# Reading a minibinder interface on a GNAT family protein

At the centre of this site sat an alanine, offering only a methyl group from the surface of a helix. It belonged to the target, a GNAT family protein, and the partner facing it was a helical minibinder of 70 residues. All structures and shifts in binding described here came from computation, not from measurement.

Target sequence: MALTSSEINDYAQTPTMEYAGVRLEQLSPEHADDLAQVVTTGGLDEIWYTSVPSAQDMLGDIKKRLALQAAGEMAPFAIIDMSTGKAVGATTYLNIDESNHRAEIGSTYLSPEVQGTGINPAAKFMLLQRAFEELDCFSVAFCTHWHNEVSRAAIARLGAKQDGVLRNHKYDPITGTLRDTVIFSILPHEWPAVRTNLQARLARHGRI

Starting binder sequence: SREERRRRLRRLARELIRILDDDDVEDEIFELLMMLLNGDFESADAYDAYLDRFERELNEQERRNRRRRR

That alanine, target Ala70, shared its helix with Leu66, Ala67, Leu68 and Ala71, in a nonpolar stretch flanked by Lys63, Lys64 and Glu73. The binder's first helix lay along it with Leu9, Ala13, Leu16, Ile17 and Leu20, and its second helix contributed Phe30, Leu33, Met34 and Leu37. Binder arginines gathered around target Glu7, on a loop near the N-terminus.

Each variant was compared with the reference, meaning the best design up to that point, beginning with the starting binder.

## Leu33→Phe

Changing Leu33 to phenylalanine in the binder's second helix was predicted to diminish binding. The leucine had rested against target Leu66 and Ala70, and the ring kept both while also reaching Ala67. Elsewhere, binder Arg5 lost its salt bridge to target Glu7, and binder Arg6 and Leu37 let go of target Ile8. The extra bulk may have shifted the binder away from the N-terminal loop.

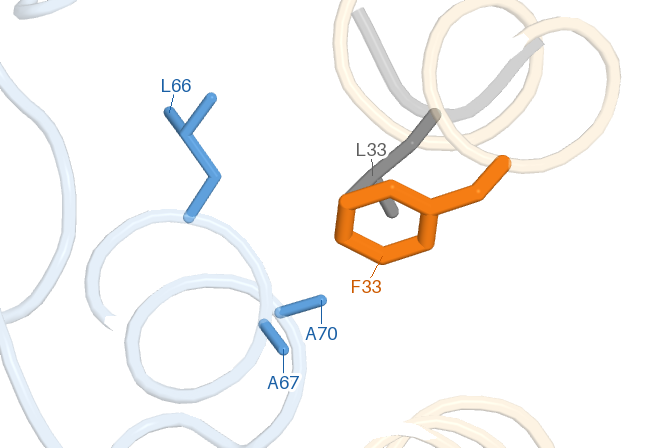
Leu33→Phe, with the old side chain in gray, the new one in orange, and target Leu66, Ala67 and Ala70 in blue. Throughout, dashed lines are the polar contacts of just the one model drawn; the text goes by what most predictions agree on, which may be fewer bonds.

## Tyr47→Leu

With Tyr47→Leu, in the third helix, the modelled interaction got weaker. Either side chain touched target Glu7, but in the variant that glutamate lost its salt bridge with binder Arg5 and its backbone hydrogen bond with binder Arg6. The broad tyrosine ring perhaps helped hold Glu7 where the arginines could engage it.

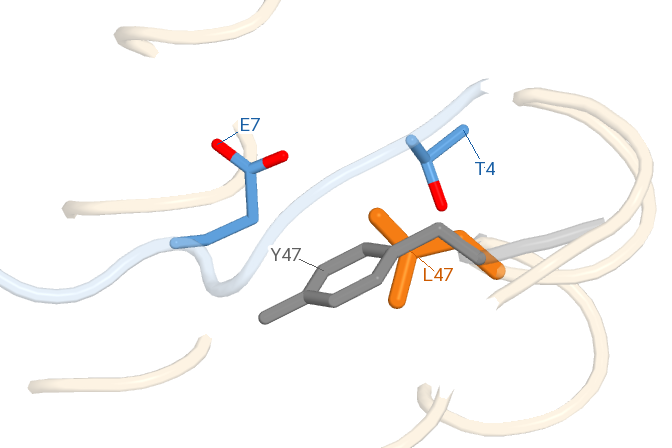
Tyr47→Leu beside target Thr4 and Glu7.

## Leu33→Arg

Leu33→Arg brought a large predicted loss. Whereas leucine had covered target Leu66 and Ala70, the arginine variant could not be placed reliably on the target, so its contacts were unknown. A likely cause was the cost of burying a long, charged side chain against nonpolar surface. Together with the phenylalanine result, this suggested that both size and polarity mattered here.

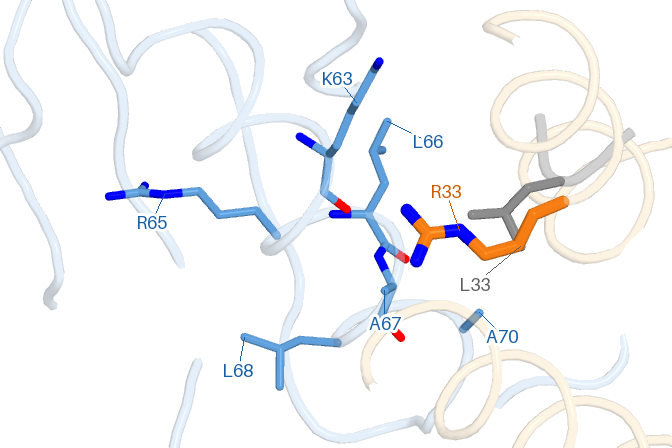
Leu33→Arg laid onto the reference pose, among target Lys63, Arg65, Leu66, Ala67, Leu68 and Ala70.

## Glu42→Asp

Shortening Glu42 to aspartate, in the loop after the binder's second helix, was predicted to be harmless. Both acids only grazed target Met1 and Ala2, which probably explained why their length mattered little. Binder Arg6 gained a hydrogen bond to the backbone of target Ser6 without evident benefit, and the starting design remained the reference.

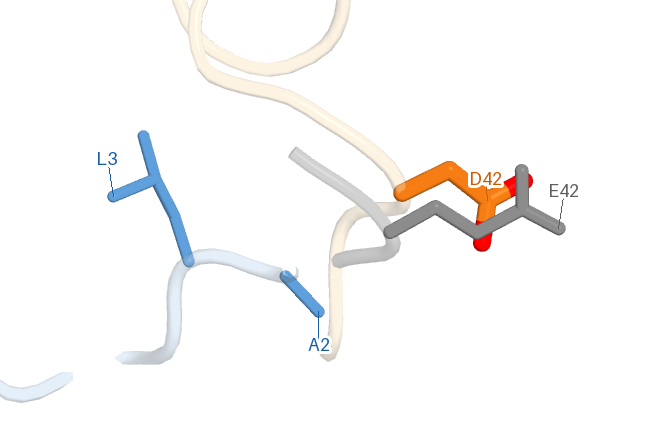
Glu42→Asp near target Ala2 and Leu3.

## Asn38→Thr

Asn38→Thr, in the second helix, was predicted to boost binding. Asparagine had both touched and hydrogen-bonded to target Gln26, while threonine kept the contact without the bond. Binder Ile17 also reached target Lys64, and binder Arg6 lost its bond to the backbone of target Ile8.

These contacts did not clearly explain the gain. An exposed hydrogen bond competes with water and is often worth little, so a compact, less polar side chain may simply have fitted better. The variant became the reference.

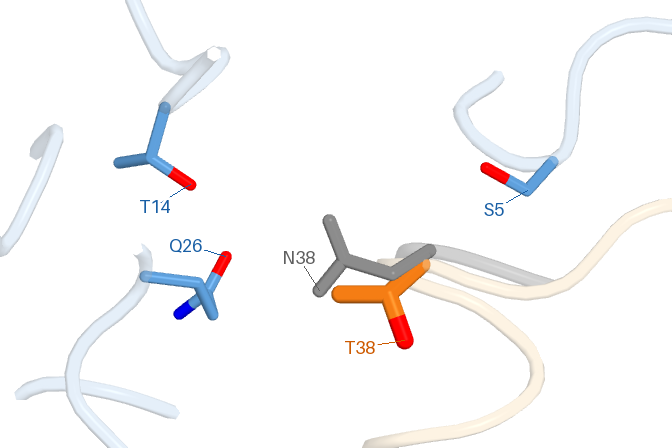
Asn38→Thr with target Ser5, Thr14 and Gln26.

## Phe30→Ile

Replacing Phe30 with isoleucine, earlier in the same helix, gave a predicted gain. The ring had leaned on target Lys63 and Leu66, whereas isoleucine met Lys63 and Pro29. Relative to the reference, binder Arg5 added contact with target Glu7, and binder Leu20 with target Lys63. The smaller, branched side chain plausibly suited the space beside the proline and let the first helix settle. Ile30 was carried forward with Thr38 in the new reference.

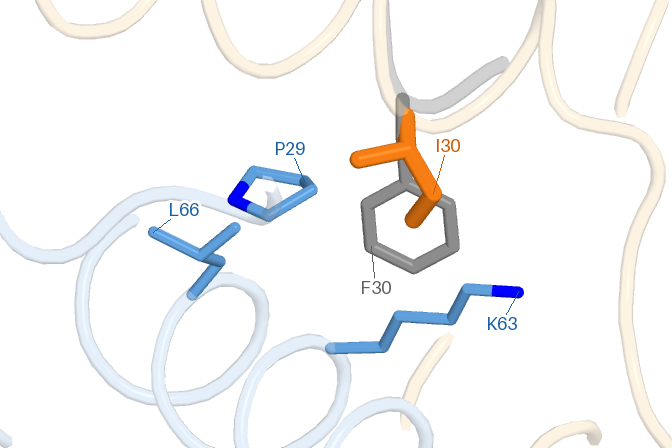
Phe30→Ile beside target Pro29, Lys63 and Leu66.

## Leu37→Phe

The Leu37→Phe variant was expected to be a weaker binder. At this second-helix position, both residues contacted target Leu66, Gln69 and Ala70, and the backbone of Phe37 added a hydrogen bond to target Ser5. The backbone of binder Val25 also bonded to target Lys63, while binder Met34 replaced Thr38 against target Gln26. The rearrangement suggested that the ring was too bulky, and that new contacts could not offset a poorer fit.

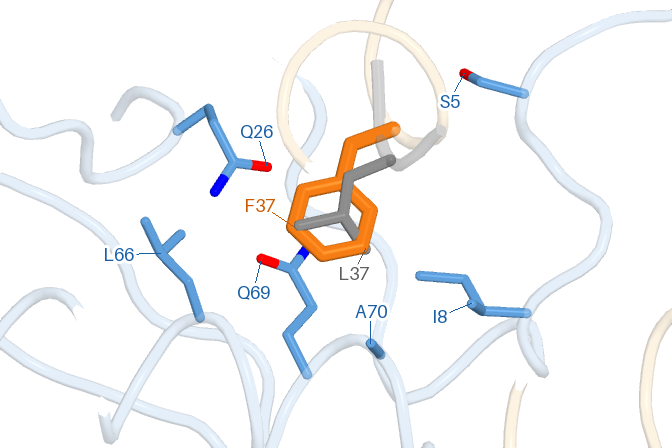
Leu37→Phe among target Ser5, Ile8, Gln26, Leu66, Gln69 and Ala70.

## Met34→Leu

Met34→Leu left the modelled interaction about as strong as before. From the second helix, leucine reached target Ser28 and Leu66 just as methionine had, and binder Leu37 picked up target Ile8. These similarly sized nonpolar residues appeared interchangeable, and the reference kept its methionine.

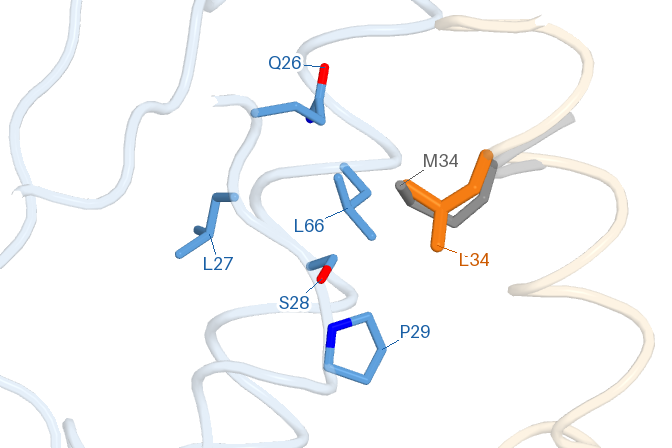
Met34→Leu with target Gln26, Leu27, Ser28, Pro29 and Leu66.

## Ile17→His

In the first helix, Ile17→His was predicted to be neutral. Histidine preserved the isoleucine's contacts with target Ala67 and Leu68 and extended to Lys64, while binder Ile30 slipped off target Pro29. The position may have been open enough to water to accept a polar ring. The change was not kept.

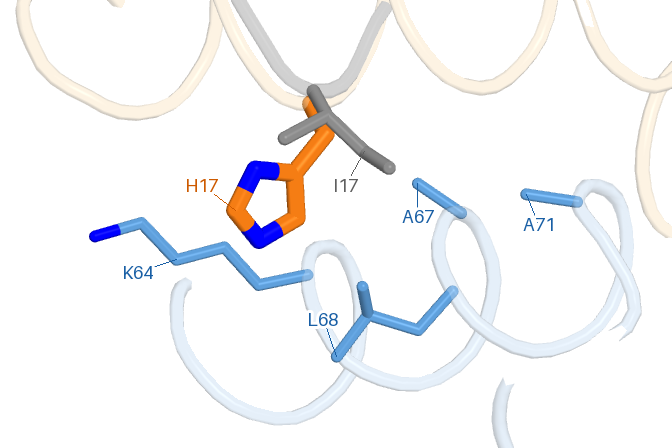
Ile17→His facing target Lys64, Ala67, Leu68 and Ala71.

## Phe41→Glu

Phe41→Glu, in the loop following the second helix, was predicted to be very harmful. Phenylalanine had lain against target Thr4, but no dependable bound arrangement emerged with glutamate. That modest contact hardly accounted for so large an effect. The ring may also have supported the binder's own fold, or the added charge may have been unwelcome near target Glu7.

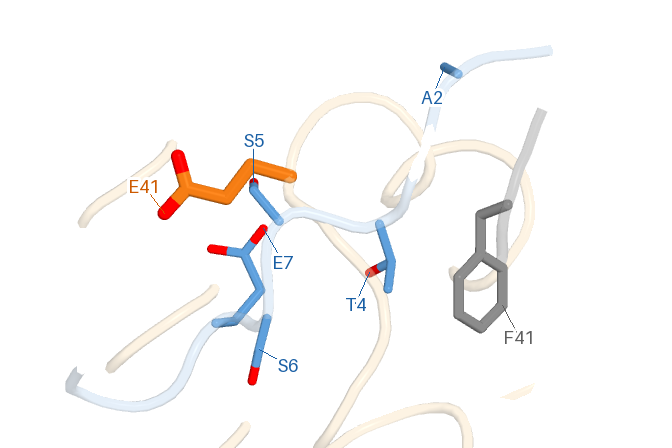
Phe41→Glu laid onto the reference pose, near target Ala2, Thr4, Ser5, Ser6 and Glu7.

## Glu42→Ala

Trimming the neighbouring Glu42 to alanine produced neither a predicted gain nor a loss. In this reference the glutamate had no lasting contact with the target, and alanine merely brushed target Met1 and Ala2. As with aspartate, the side chain seemed to contribute little, and the reference stood.

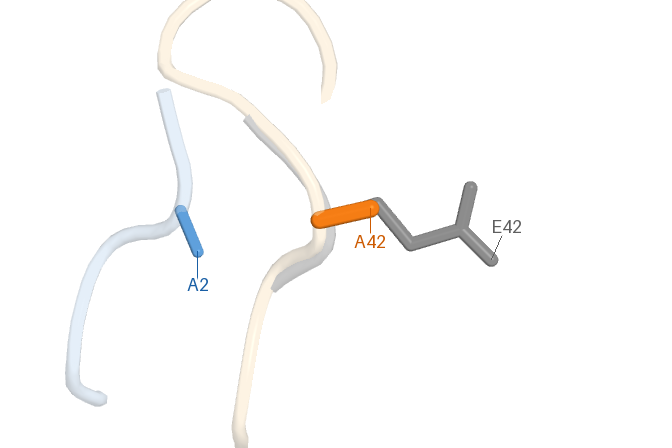
Glu42→Ala near target Ala2.

## Ile17→Val

The Ile17→Val variant was expected to bind about as well as the reference. Although a carbon smaller, valine still met target Ala67 and Leu68 and also touched Lys64. A hydrogen bond appeared between the backbones of binder Phe41 and target Leu3. Like histidine, valine pointed to a tolerant position, and isoleucine stayed.

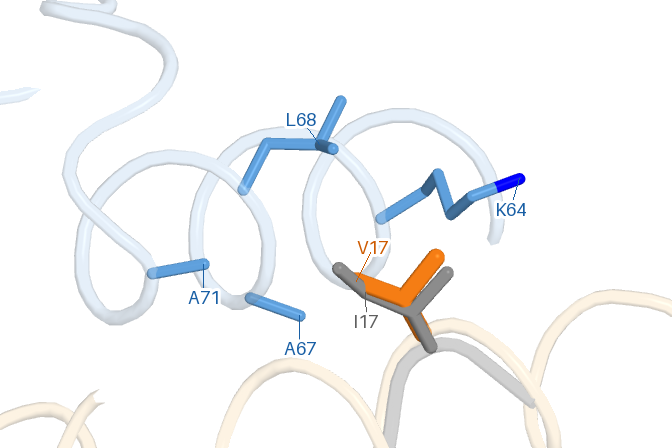
Ile17→Val facing target Lys64, Ala67, Leu68 and Ala71.

## Ala13→Phe

With Ala13→Phe in the first helix, the modelled interaction got much weaker. The ring contacted target Ala70 and Ala71, as alanine had, but binder Leu9 lost Ala70, binder Arg10 lost Ala71, and binder Ile30 lost target Pro29. Facing alanines let helices approach closely, so a large ring between them probably acted as a wedge.

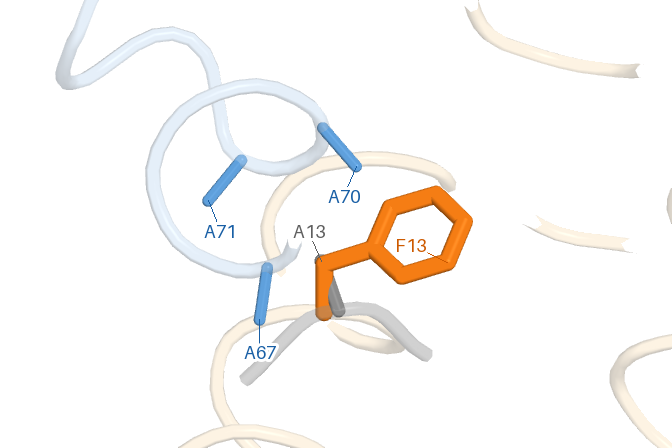
Ala13→Phe opposite target Ala67, Ala70 and Ala71.

## Leu37→Ile

Exchanging Leu37 for its isomer isoleucine was predicted to be harmless. Contacts with target Leu66, Gln69 and Ala70 all persisted, and nothing changed elsewhere. Set beside the phenylalanine result, this implied that volume mattered more here than branching. The reference retained leucine.

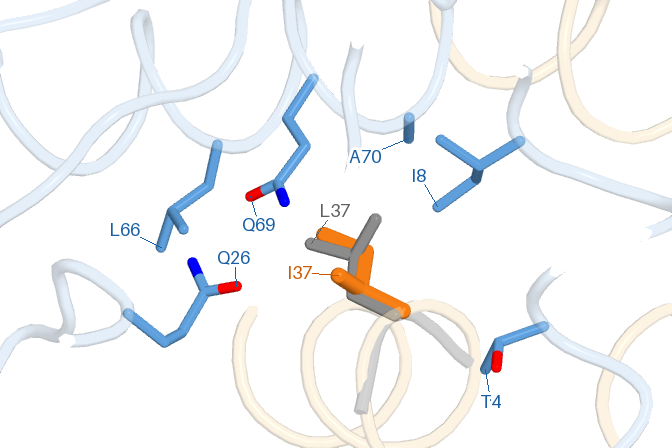
Leu37→Ile among target Thr4, Ile8, Gln26, Leu66, Gln69 and Ala70.

## Met35→Lys

Met35→Lys made no appreciable difference to predicted binding and was not carried forward. Although the position lay on the second helix, neither side chain engaged the target consistently. The lysine's charge could presumably remain in water.

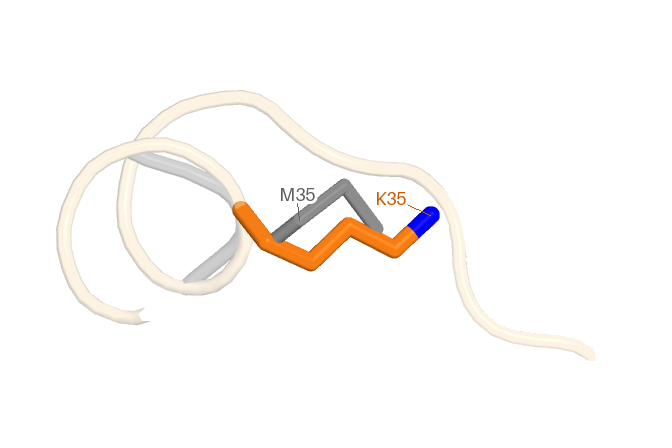
Met35→Lys, with no target residue close enough to be drawn.

## Leu37→Lys

Leu37→Lys was predicted to diminish binding sharply. Lysine kept target Gln69 but abandoned Leu66 and Ala70, instead touching and hydrogen-bonding to Gln26. Binder Leu9 also left target Ala70, and binder Arg5 lost its hold on target Glu7.

New polar links formed, from binder Arg14 to the backbone of target Ala71 and from binder Val25 and Asp27 to target Lys63. They apparently could not compensate for uncovering the nonpolar centre that leucine and isoleucine had both fitted.

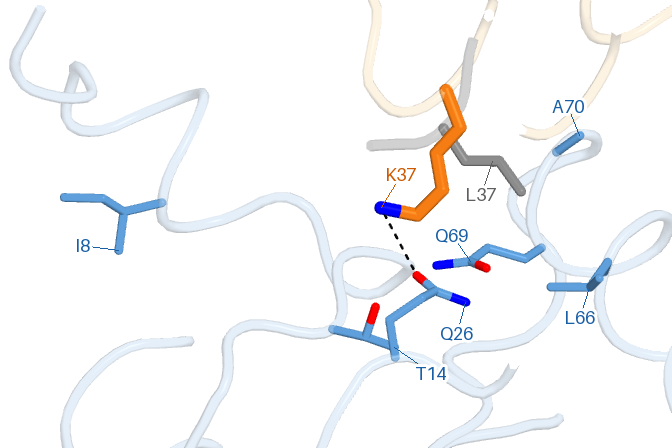
Leu37→Lys among target Ile8, Thr14, Gln26, Leu66, Gln69 and Ala70.

## Phe30→Ile/Asn38→Thr

The best design overall carried Phe30→Ile/Asn38→Thr. It was expected to be a much stronger binder than the starting design, and its interface was modelled with confidence.

Final binder sequence: SREERRRRLRRLARELIRILDDDDVEDEIIELLMMLLTGDFESADAYDAYLDRFERELNEQERRNRRRRR

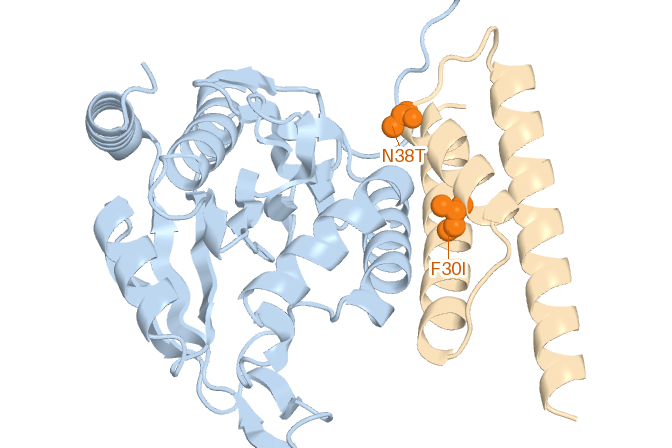
The whole final complex, with the target in pale blue, the binder in pale orange, and the changed side chains Ile30 and Thr38 as orange spheres.

## What this target wanted from a binder

The predictions favored a close nonpolar fit around target Leu66 and Ala70. On the binder, that meant a tiny residue at position 13, leucine at 33, and leucine or isoleucine at 37. Beside this core, they preferred isoleucine to phenylalanine at 30, facing target Pro29 and Lys63, and threonine to asparagine at 38, facing target Gln26.

Along the target's N-terminal loop, they favored keeping the binder's aromatic Phe41 and Tyr47. Salt bridges bordered the final interface, joining binder Arg5, Arg14, Asp21 and Asp24 to target Glu7, Glu73, Lys64 and Lys63 respectively, although none of those residues was varied. Binder positions 17, 34, 35 and 42 accepted the substitutions tried.

The changes to avoid, by these predictions, were a bulky ring at binder position 13, 33 or 37, a positive charge at 33 or 37, and an acid at 41. Extra hydrogen bonds at the rim did not make up for a disturbed nonpolar core.